We began with a 68-residue minibinder that laid its first and third helices across the strands of its target, a YlxP-like protein from Gracilibacillus.

The target sequence: MVVYAEVELLLYEPYSLKDKRSILSRLKNQLHKQLNVAVSEIDFQDIWQRSRLAIVTVSSSKDISEKIIQQAIDLIDSFLEVERTITNVEVR

The starting binder: DEEEEEALAIPVATLLLDFFAKNDVSEEEFREIAKAEFESYGVDNPELIEEIIDVILEIIERARARRQ

Predicted complex (target, then binder):
Amino acid sequence: MVVYAEVELLLYEPYSLKDKRSILSRLKNQLHKQLNVAVSEIDFQDIWQRSRLAIVTVSSSKDISEKIIQQAIDLIDSFLEVERTITNVEVR
Amino acid sequence: DEEEEEALAIPVATLLLDFFAKNDVSEEEFREIAKAEFESYGVDNPELIEEIIDVILEIIERARARRQ
């Protein structure tokens, strides 16, 4: 069962585009380390203060996949450098 | 082993999602590239592969539509 989320983030005053990419790289590394998820920035790549991430997971059941997606969202919320503004979760 | 195939598919899905987000290729071309990439990494589950490809296409096409 595939479950995915699109998450829009506001980044708190990054010092540069390079700084934004460093923040997102740390976030993506933690997601990959802790969870079985695919994650990529799908919009706002050239905007310092915004990002939209796609997060995709697959597992044996819808419930497991939804739990993994919620854990990914919770991990994102633990990063002080970002604020989650829009979240859309879909089940396939 | 279903769990092993699911685990192998995730790194491939990340690469494909990154690729499609950065490159403006047709749906047909993306499907060909994606199938080849999954097969090269040893993912041999056509239903799983097609489900993931459909999700990636929906995500990226929706993001592109939002920019219009």
């Amino acid at each position: 069962m595939v479950v995915y989320a699109e998450v829009e983030l506001l980044l708190y005053e990054p010092y540069s585009l390079k700084d934004k990419r460093s923040i997102l790289s740390r976030l993506k590394n933690q997601l990959h380390k802790q969870l079985n998820v695919a994650v990529s920035e799908i919009d706002f790549q050239d905007i310092w203060q915004r990002s939209r991430l796609a997060i995709v997971t697959v597992s044996s059941s819808k419930d497991i996949s939804e739990k993994i997606i919620q854990q990914a969202i919770d991990l994102i919320d633990s990063f002080l450098e970002v604020e989650r503004t829009i979240t859309n979760v879909e089940v396939r | 082993d279903e769990e092993e195939e699911e685990a192998l598919a995730i790194p491939v899905a990340t690469l494909l999602l990154d690729f499609f987000a950065k490159n403006d290729v047709s749906e047909e071309e993306f499907r060909e590239i994606a199938k080849a990439e999954f097969e090269s990494y040893g993912v041999d589950n056509p239903e799983l592969i097609e489900e993931i490809i459909d999700v990636i296409l929906e995500i990226i096409e929706r993001a592109r539509a939002r920019r219009q």

Every structure and every effect on binding here was a computational prediction, not a measurement.

On helix 1, the binder's Ile10, Thr14 and Leu17 followed the target from Asn36 to Ser40. On helix 3, Val55 and Ile59 covered a patch around target Tyr4, while Arg62, Arg66 and Arg67 met acidic target side chains. Each round edited the best design so far, which I'll call the template.

Round one changed Leu8 to Glu and Val55 to Ala, and relative to the template, predicted binding stayed about the same. Position 8 made no lasting contact either way. Valine had touched target Val2, Tyr4, Val56 and Arg92, whereas alanine reached only Tyr4. Binder Glu6 gained a hydrogen bond to the backbone of target Ser60, perhaps compensating. Neither edit was kept.

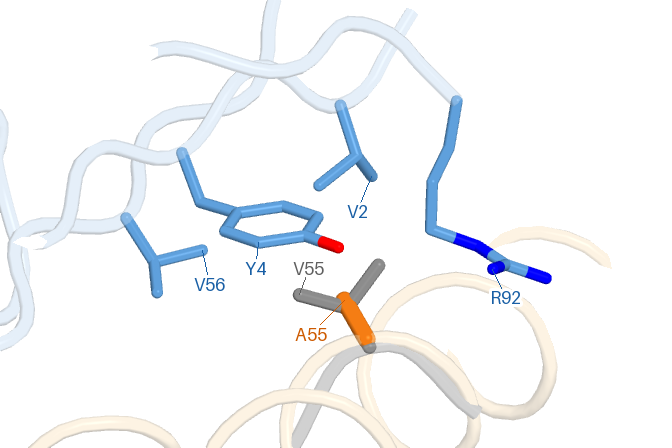
Val55 to Ala, with the old side chain gray, the new one orange, and target Val2, Tyr4, Val56 and Arg92 blue. Here and below, any dashes link polar atoms that lie close in one sampled model; the text follows the consensus of the predictions, so the two can differ.

In round two, with Thr14 to Asn and Ala21 to Val, the modelled interaction was reinforced. Threonine had simply rested on target Ala38. Asparagine kept that contact and hydrogen-bonded to target His32 and the backbone of Val39, while valine, like alanine, met target Ile42. The amide's bonds seemed the likelier cause, though neither edit was tested alone. Both entered the template.

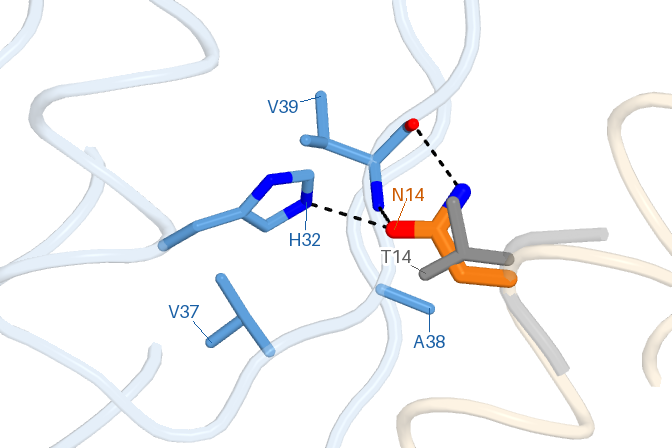
Thr14 to Asn beside target His32, Ala38 and Val39.

For round three's variant, Ile10 to Trp with Ile60 to Phe, predicted affinity declined sharply. Tryptophan kept isoleucine's neighbours and added target Val56, and phenylalanine settled against target Ile42, but binder Glu58 lost its hydrogen bond to target Tyr4. The bulky rings may have disturbed how the helices sat. The template stood.

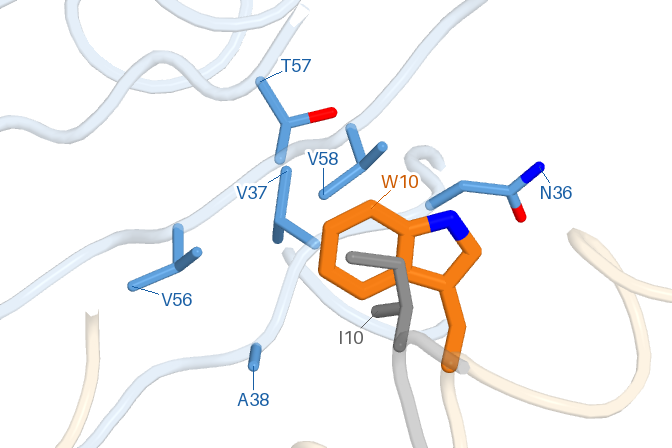
Ile10 to Trp among target Asn36, Ala38, Val56 and Val58.

Round four's variant, Ala13 to Tyr with Leu17 to Asn, was predicted to engage the target far less strongly than the template did. Tyrosine reached target His32, Ala38 and Val39, while asparagine largely gave up leucine's contact with target Ser40. The whole binder shifted, possibly pushed by the ring, and its Ile10 left target Asn36 and Val37. Both edits were dropped.

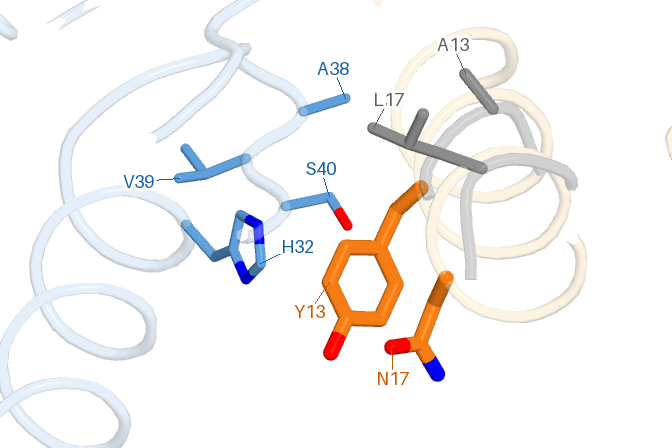
Ala13 to Tyr and Leu17 to Asn near target His32, Ala38 and Ser40, with the old binder laid onto the new pose.

In round five, Glu51 to Met and Val55 to Phe seemed unfavorable to computed binding. Both helix 3 positions kept their target partners, including Val2. Nearby, however, binder Leu48, Glu58 and Ile59 lost interactions with target Val58, Tyr4 and Ala54, respectively, suggesting crowding under the helix. We kept the template.

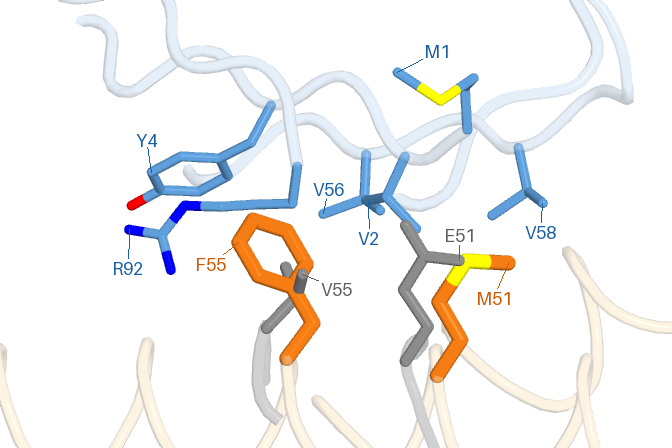
Val55 to Phe and Glu51 to Met near target Val2, Tyr4 and Arg92.

Carrying Val21 to Glu and Arg66 to Ser, round six's binder was expected to bind much like the template. Position 21 let go of target Ile42. Position 66 traded a salt bridge with target Glu6 for hydrogen bonds to target Gln45 and the Ile42 backbone, and escaped the like charge of target Arg52. Gains and losses may have cancelled, and the template stayed.

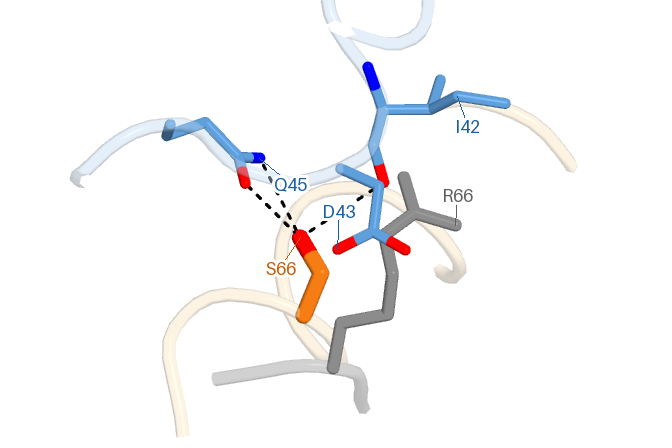
Arg66 to Ser near target Ile42, Asp43 and Gln45, with the old binder laid onto the new pose.

Round seven changed Asp54 to Pro and Val55 to Arg, and predicted binding deteriorated. Arginine lost valine's contact with target Val56 and brought positive charge beside target Arg92. Proline made no steady contact and tends to disrupt helices. Either could have been responsible, and neither was retained.

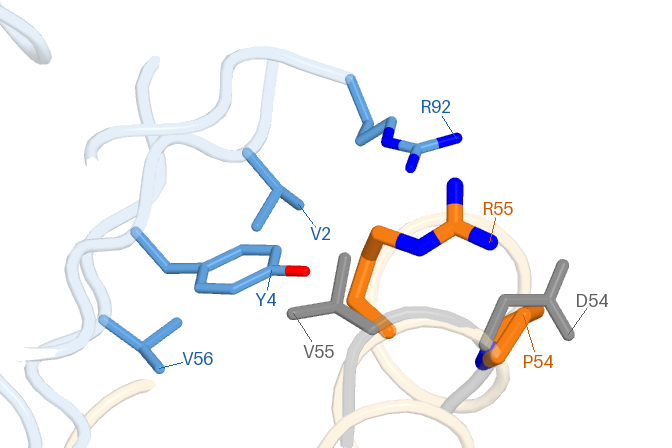
Val55 to Arg and Asp54 to Pro near target Tyr4, Val56 and Arg92.

In round eight, with Glu6 to Phe and Ile10 to Ala, the modelled interaction was about as strong as before. Alanine only grazed target Asn36, Val37 and Ala38, but phenylalanine, one helical turn away, took over much of isoleucine's surface, including target Thr57 and Val58. One side chain apparently covered for the other. The template was unchanged.

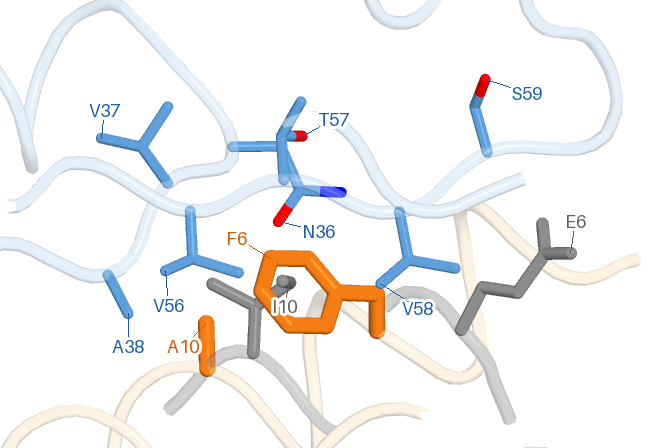
Glu6 to Phe and Ile10 to Ala beside target Asn36, Val37 and Val58.

For round nine's variant, Ala7 to Arg with Ile10 to Val, predicted affinity improved. Residue 7 now hydrogen-bonded to target Asn36 through its own backbone, so its charge offered no obvious explanation. Valine kept isoleucine's partners except target Thr57, and binder Ile52 reached target Val58. Perhaps the smaller side chain let helix 1 settle closer. Both edits were carried forward.

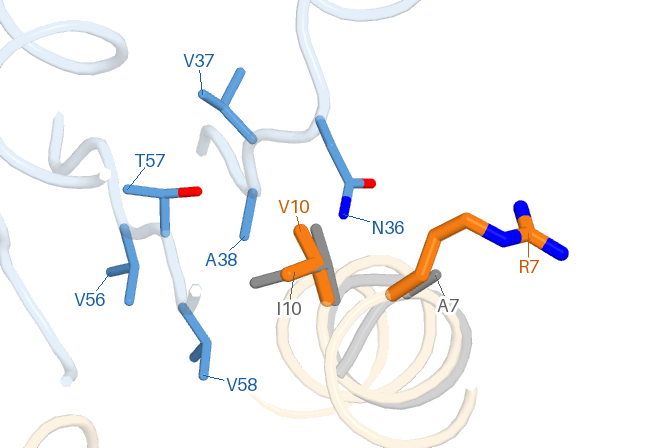
Ile10 to Val and Ala7 to Arg beside target Asn36, Ala38 and Val58.

Round ten's variant, Arg7 to Asn with Asp18 to Ser, was predicted to engage the target less strongly than the template did. Position 7 lost its hydrogen bond to target Asn36, and position 18 lost its own to target Ser40, probably because serine was too short. The pair was discarded.

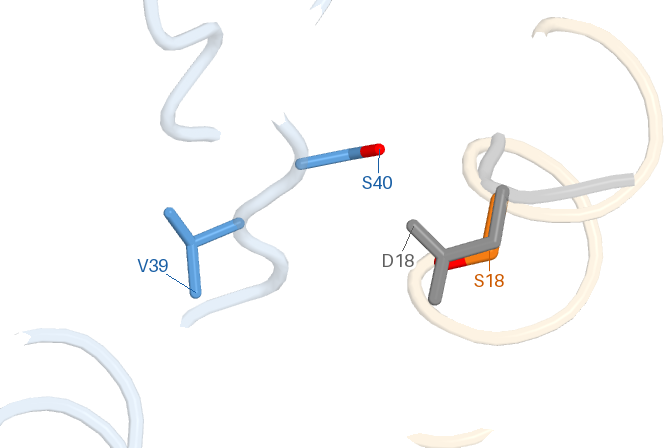
Asp18 to Ser beside target Val39 and Ser40.

In round eleven, Ala13 to Asn and Asn14 to Ala seemed strongly unfavorable to computed binding. Both new residues touched target Ala38, but the hydrogen bonds to target His32 and Val39 vanished, as did binder Arg7's to target Asn36. An amide one position earlier apparently could not substitute, and the template remained.

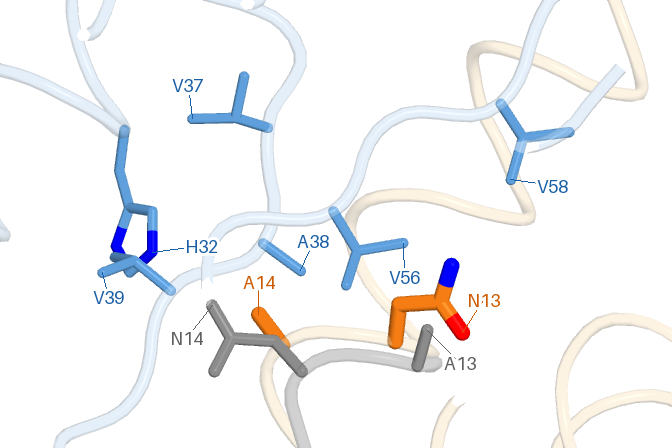
Asn14 to Ala and Ala13 to Asn near target His32, Ala38 and Val39.

Carrying Val10 to Ser and Asn14 to Met, round twelve's binder was expected to bind far worse than the template. Serine hydrogen-bonded to the backbone of target Asn36 but abandoned the nonpolar Val37, Ala38 and Val58. Methionine lay against target His32 and Ala38 without asparagine's hydrogen bonds. Each site seemed to have lost the chemistry it preferred, and neither edit survived.

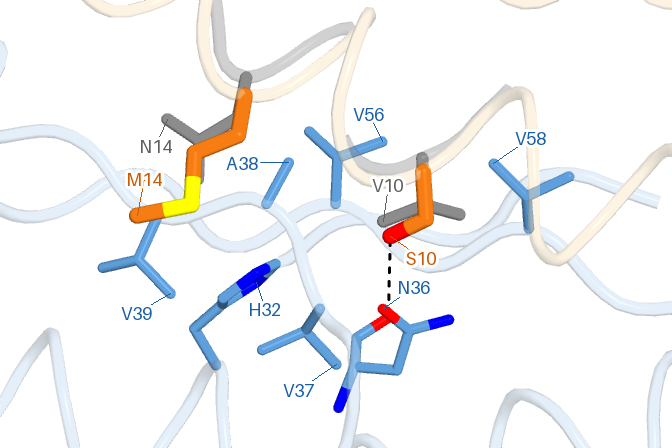
Val10 to Ser and Asn14 to Met near target His32, Asn36 and Ala38.

Round thirteen changed Ala13 to Met and Ile60 to Met, and predicted binding deteriorated. Position 60 still only brushed target Ile42. Met13 stretched past target Ala38 to Val56 and Thr57, while binder Val10 and Ile52 lost target Val58, as though the longer chain had displaced them. The template stood.

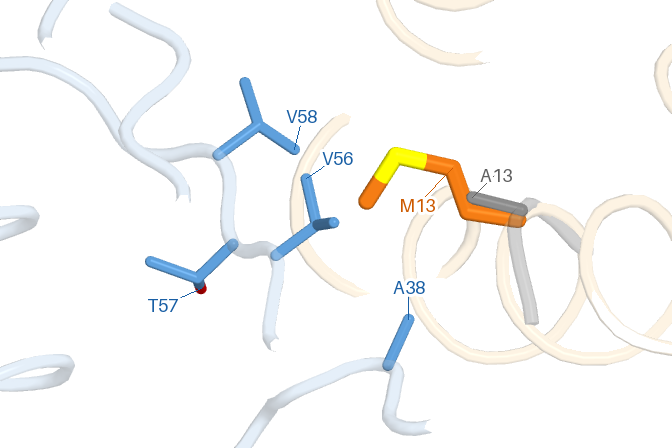
Ala13 to Met beside target Ala38, Val56 and Thr57.

In round fourteen, with Glu6 to Trp and Val10 to Phe, the modelled interaction was undermined. Tryptophan spread over target Ala38 and Val56 through Val58, trading a hydrogen bond to the target backbone at Ser60 for one at Asn36. Phenylalanine retained only target Asn36 and Val37, and binder Arg7 lost its hydrogen bond. The rings may have competed for one surface. Both were dropped.

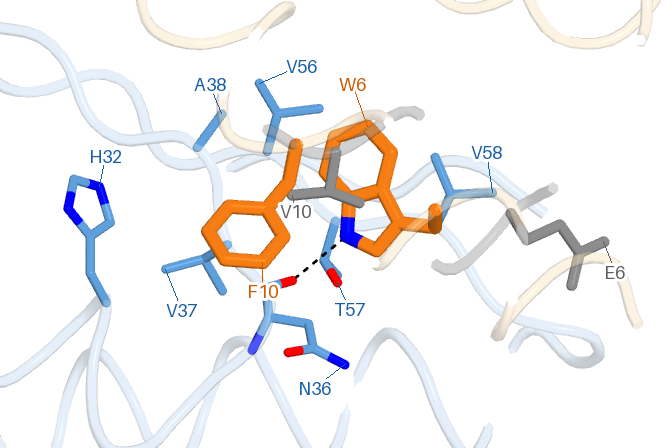
Glu6 to Trp and Val10 to Phe among target Asn36, Ala38 and Val58.

For round fifteen's variant, Asn14 to His with Ala63 to Leu, predicted affinity declined steeply. Histidine preserved the hydrogen bond to target Val39 but not the one to His32. Leucine extended from target Ile42 to Asp43, where binder Arg67 lost its close packing. The missing bond, crowding, or both could have mattered. Neither edit was kept.

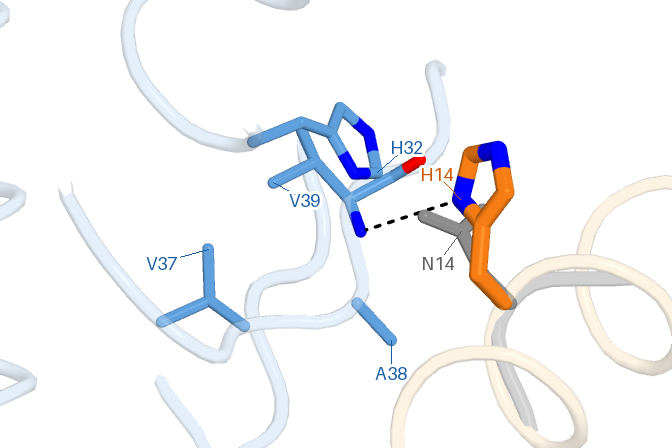
Asn14 to His beside target His32, Ala38 and Val39.

Round sixteen's variant, Phe19 to Trp with Arg67 to Ala, was predicted to engage the target about as strongly as the template did. Position 19 stayed off the interface. Alanine surrendered a salt bridge with target Asp43 and a hydrogen bond to the Ile42 backbone, suggesting that these contacts at the binder's tip contributed little. We kept the template.

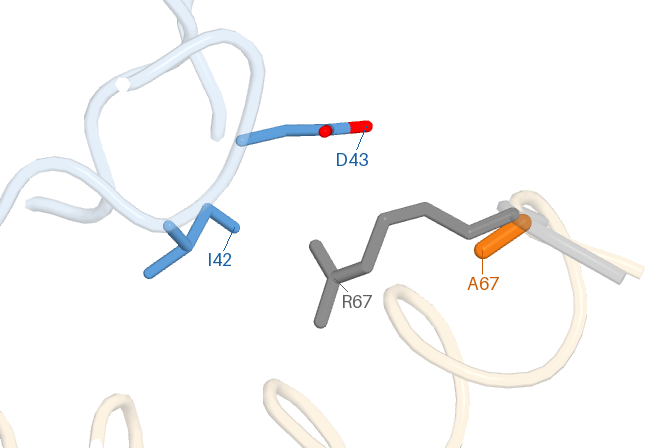
Arg67 to Ala near target Ile42 and Asp43.

In round seventeen, Phe20 to Leu and Ile52 to Leu seemed favorable to computed binding. Position 20 had no lasting target contact before or after. Position 52 moved from target Val58 to Val2, while binder Leu48 gained Val58 and binder Val10 lost it. This reshuffling did not clearly explain the gain. Both edits were kept.

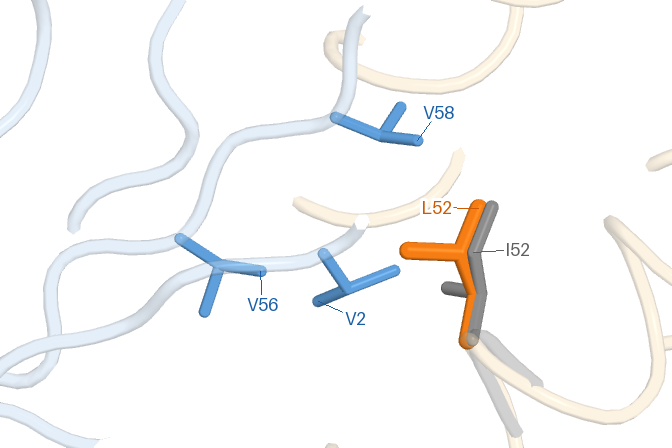
Ile52 to Leu near target Val2, Val56 and Val58.

That gave us the best design overall, combining Ala7 to Arg, Ile10 to Val, Thr14 to Asn, Phe20 to Leu, Ala21 to Val and Ile52 to Leu. It was predicted to bind far better than the start, with a confidently modelled interface.

Its sequence: DEEEEERLAVPVANLLLDFLVKNDVSEEEFREIAKAEFESYGVDNPELIEELIDVILEIIERARARRQ

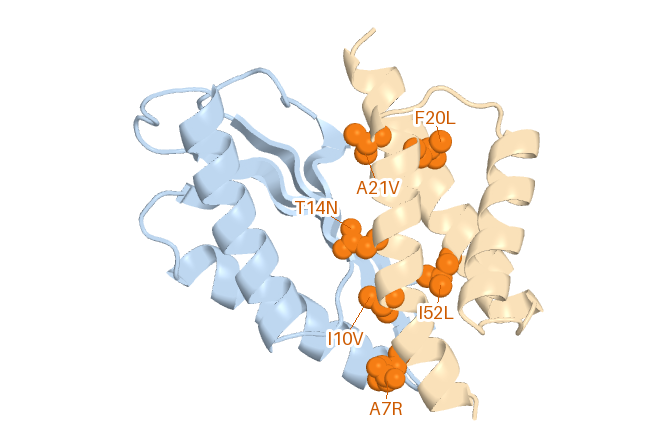
The final complex, with the target pale blue, the binder pale orange, and side chains that differ from the start as orange spheres.

So what did this target want? Because edits came in pairs, the answer for any one position was an inference. On helix 1, the predictions favored asparagine at 14, bonding to target His32 and the Val39 backbone; every variant that replaced it fared far worse. They also favored a compact nonpolar residue at 10, alanine at 13, aspartate at 18 for target Ser40, and a backbone at 7 within reach of target Asn36.

On helix 3, they favored moderate aliphatic side chains at 48, 52, 55 and 59 over target Val2, Tyr4, Ala54 and Val58, with binder Glu58 and Arg62 supplying polar contacts, although 48, 58, 59 and 62 were never edited. Binder positions 21, 66 and 67 looked forgiving. The things to avoid, by these predictions, were aromatic rings at 10, larger residues at 13, and bulk or positive charge at 55.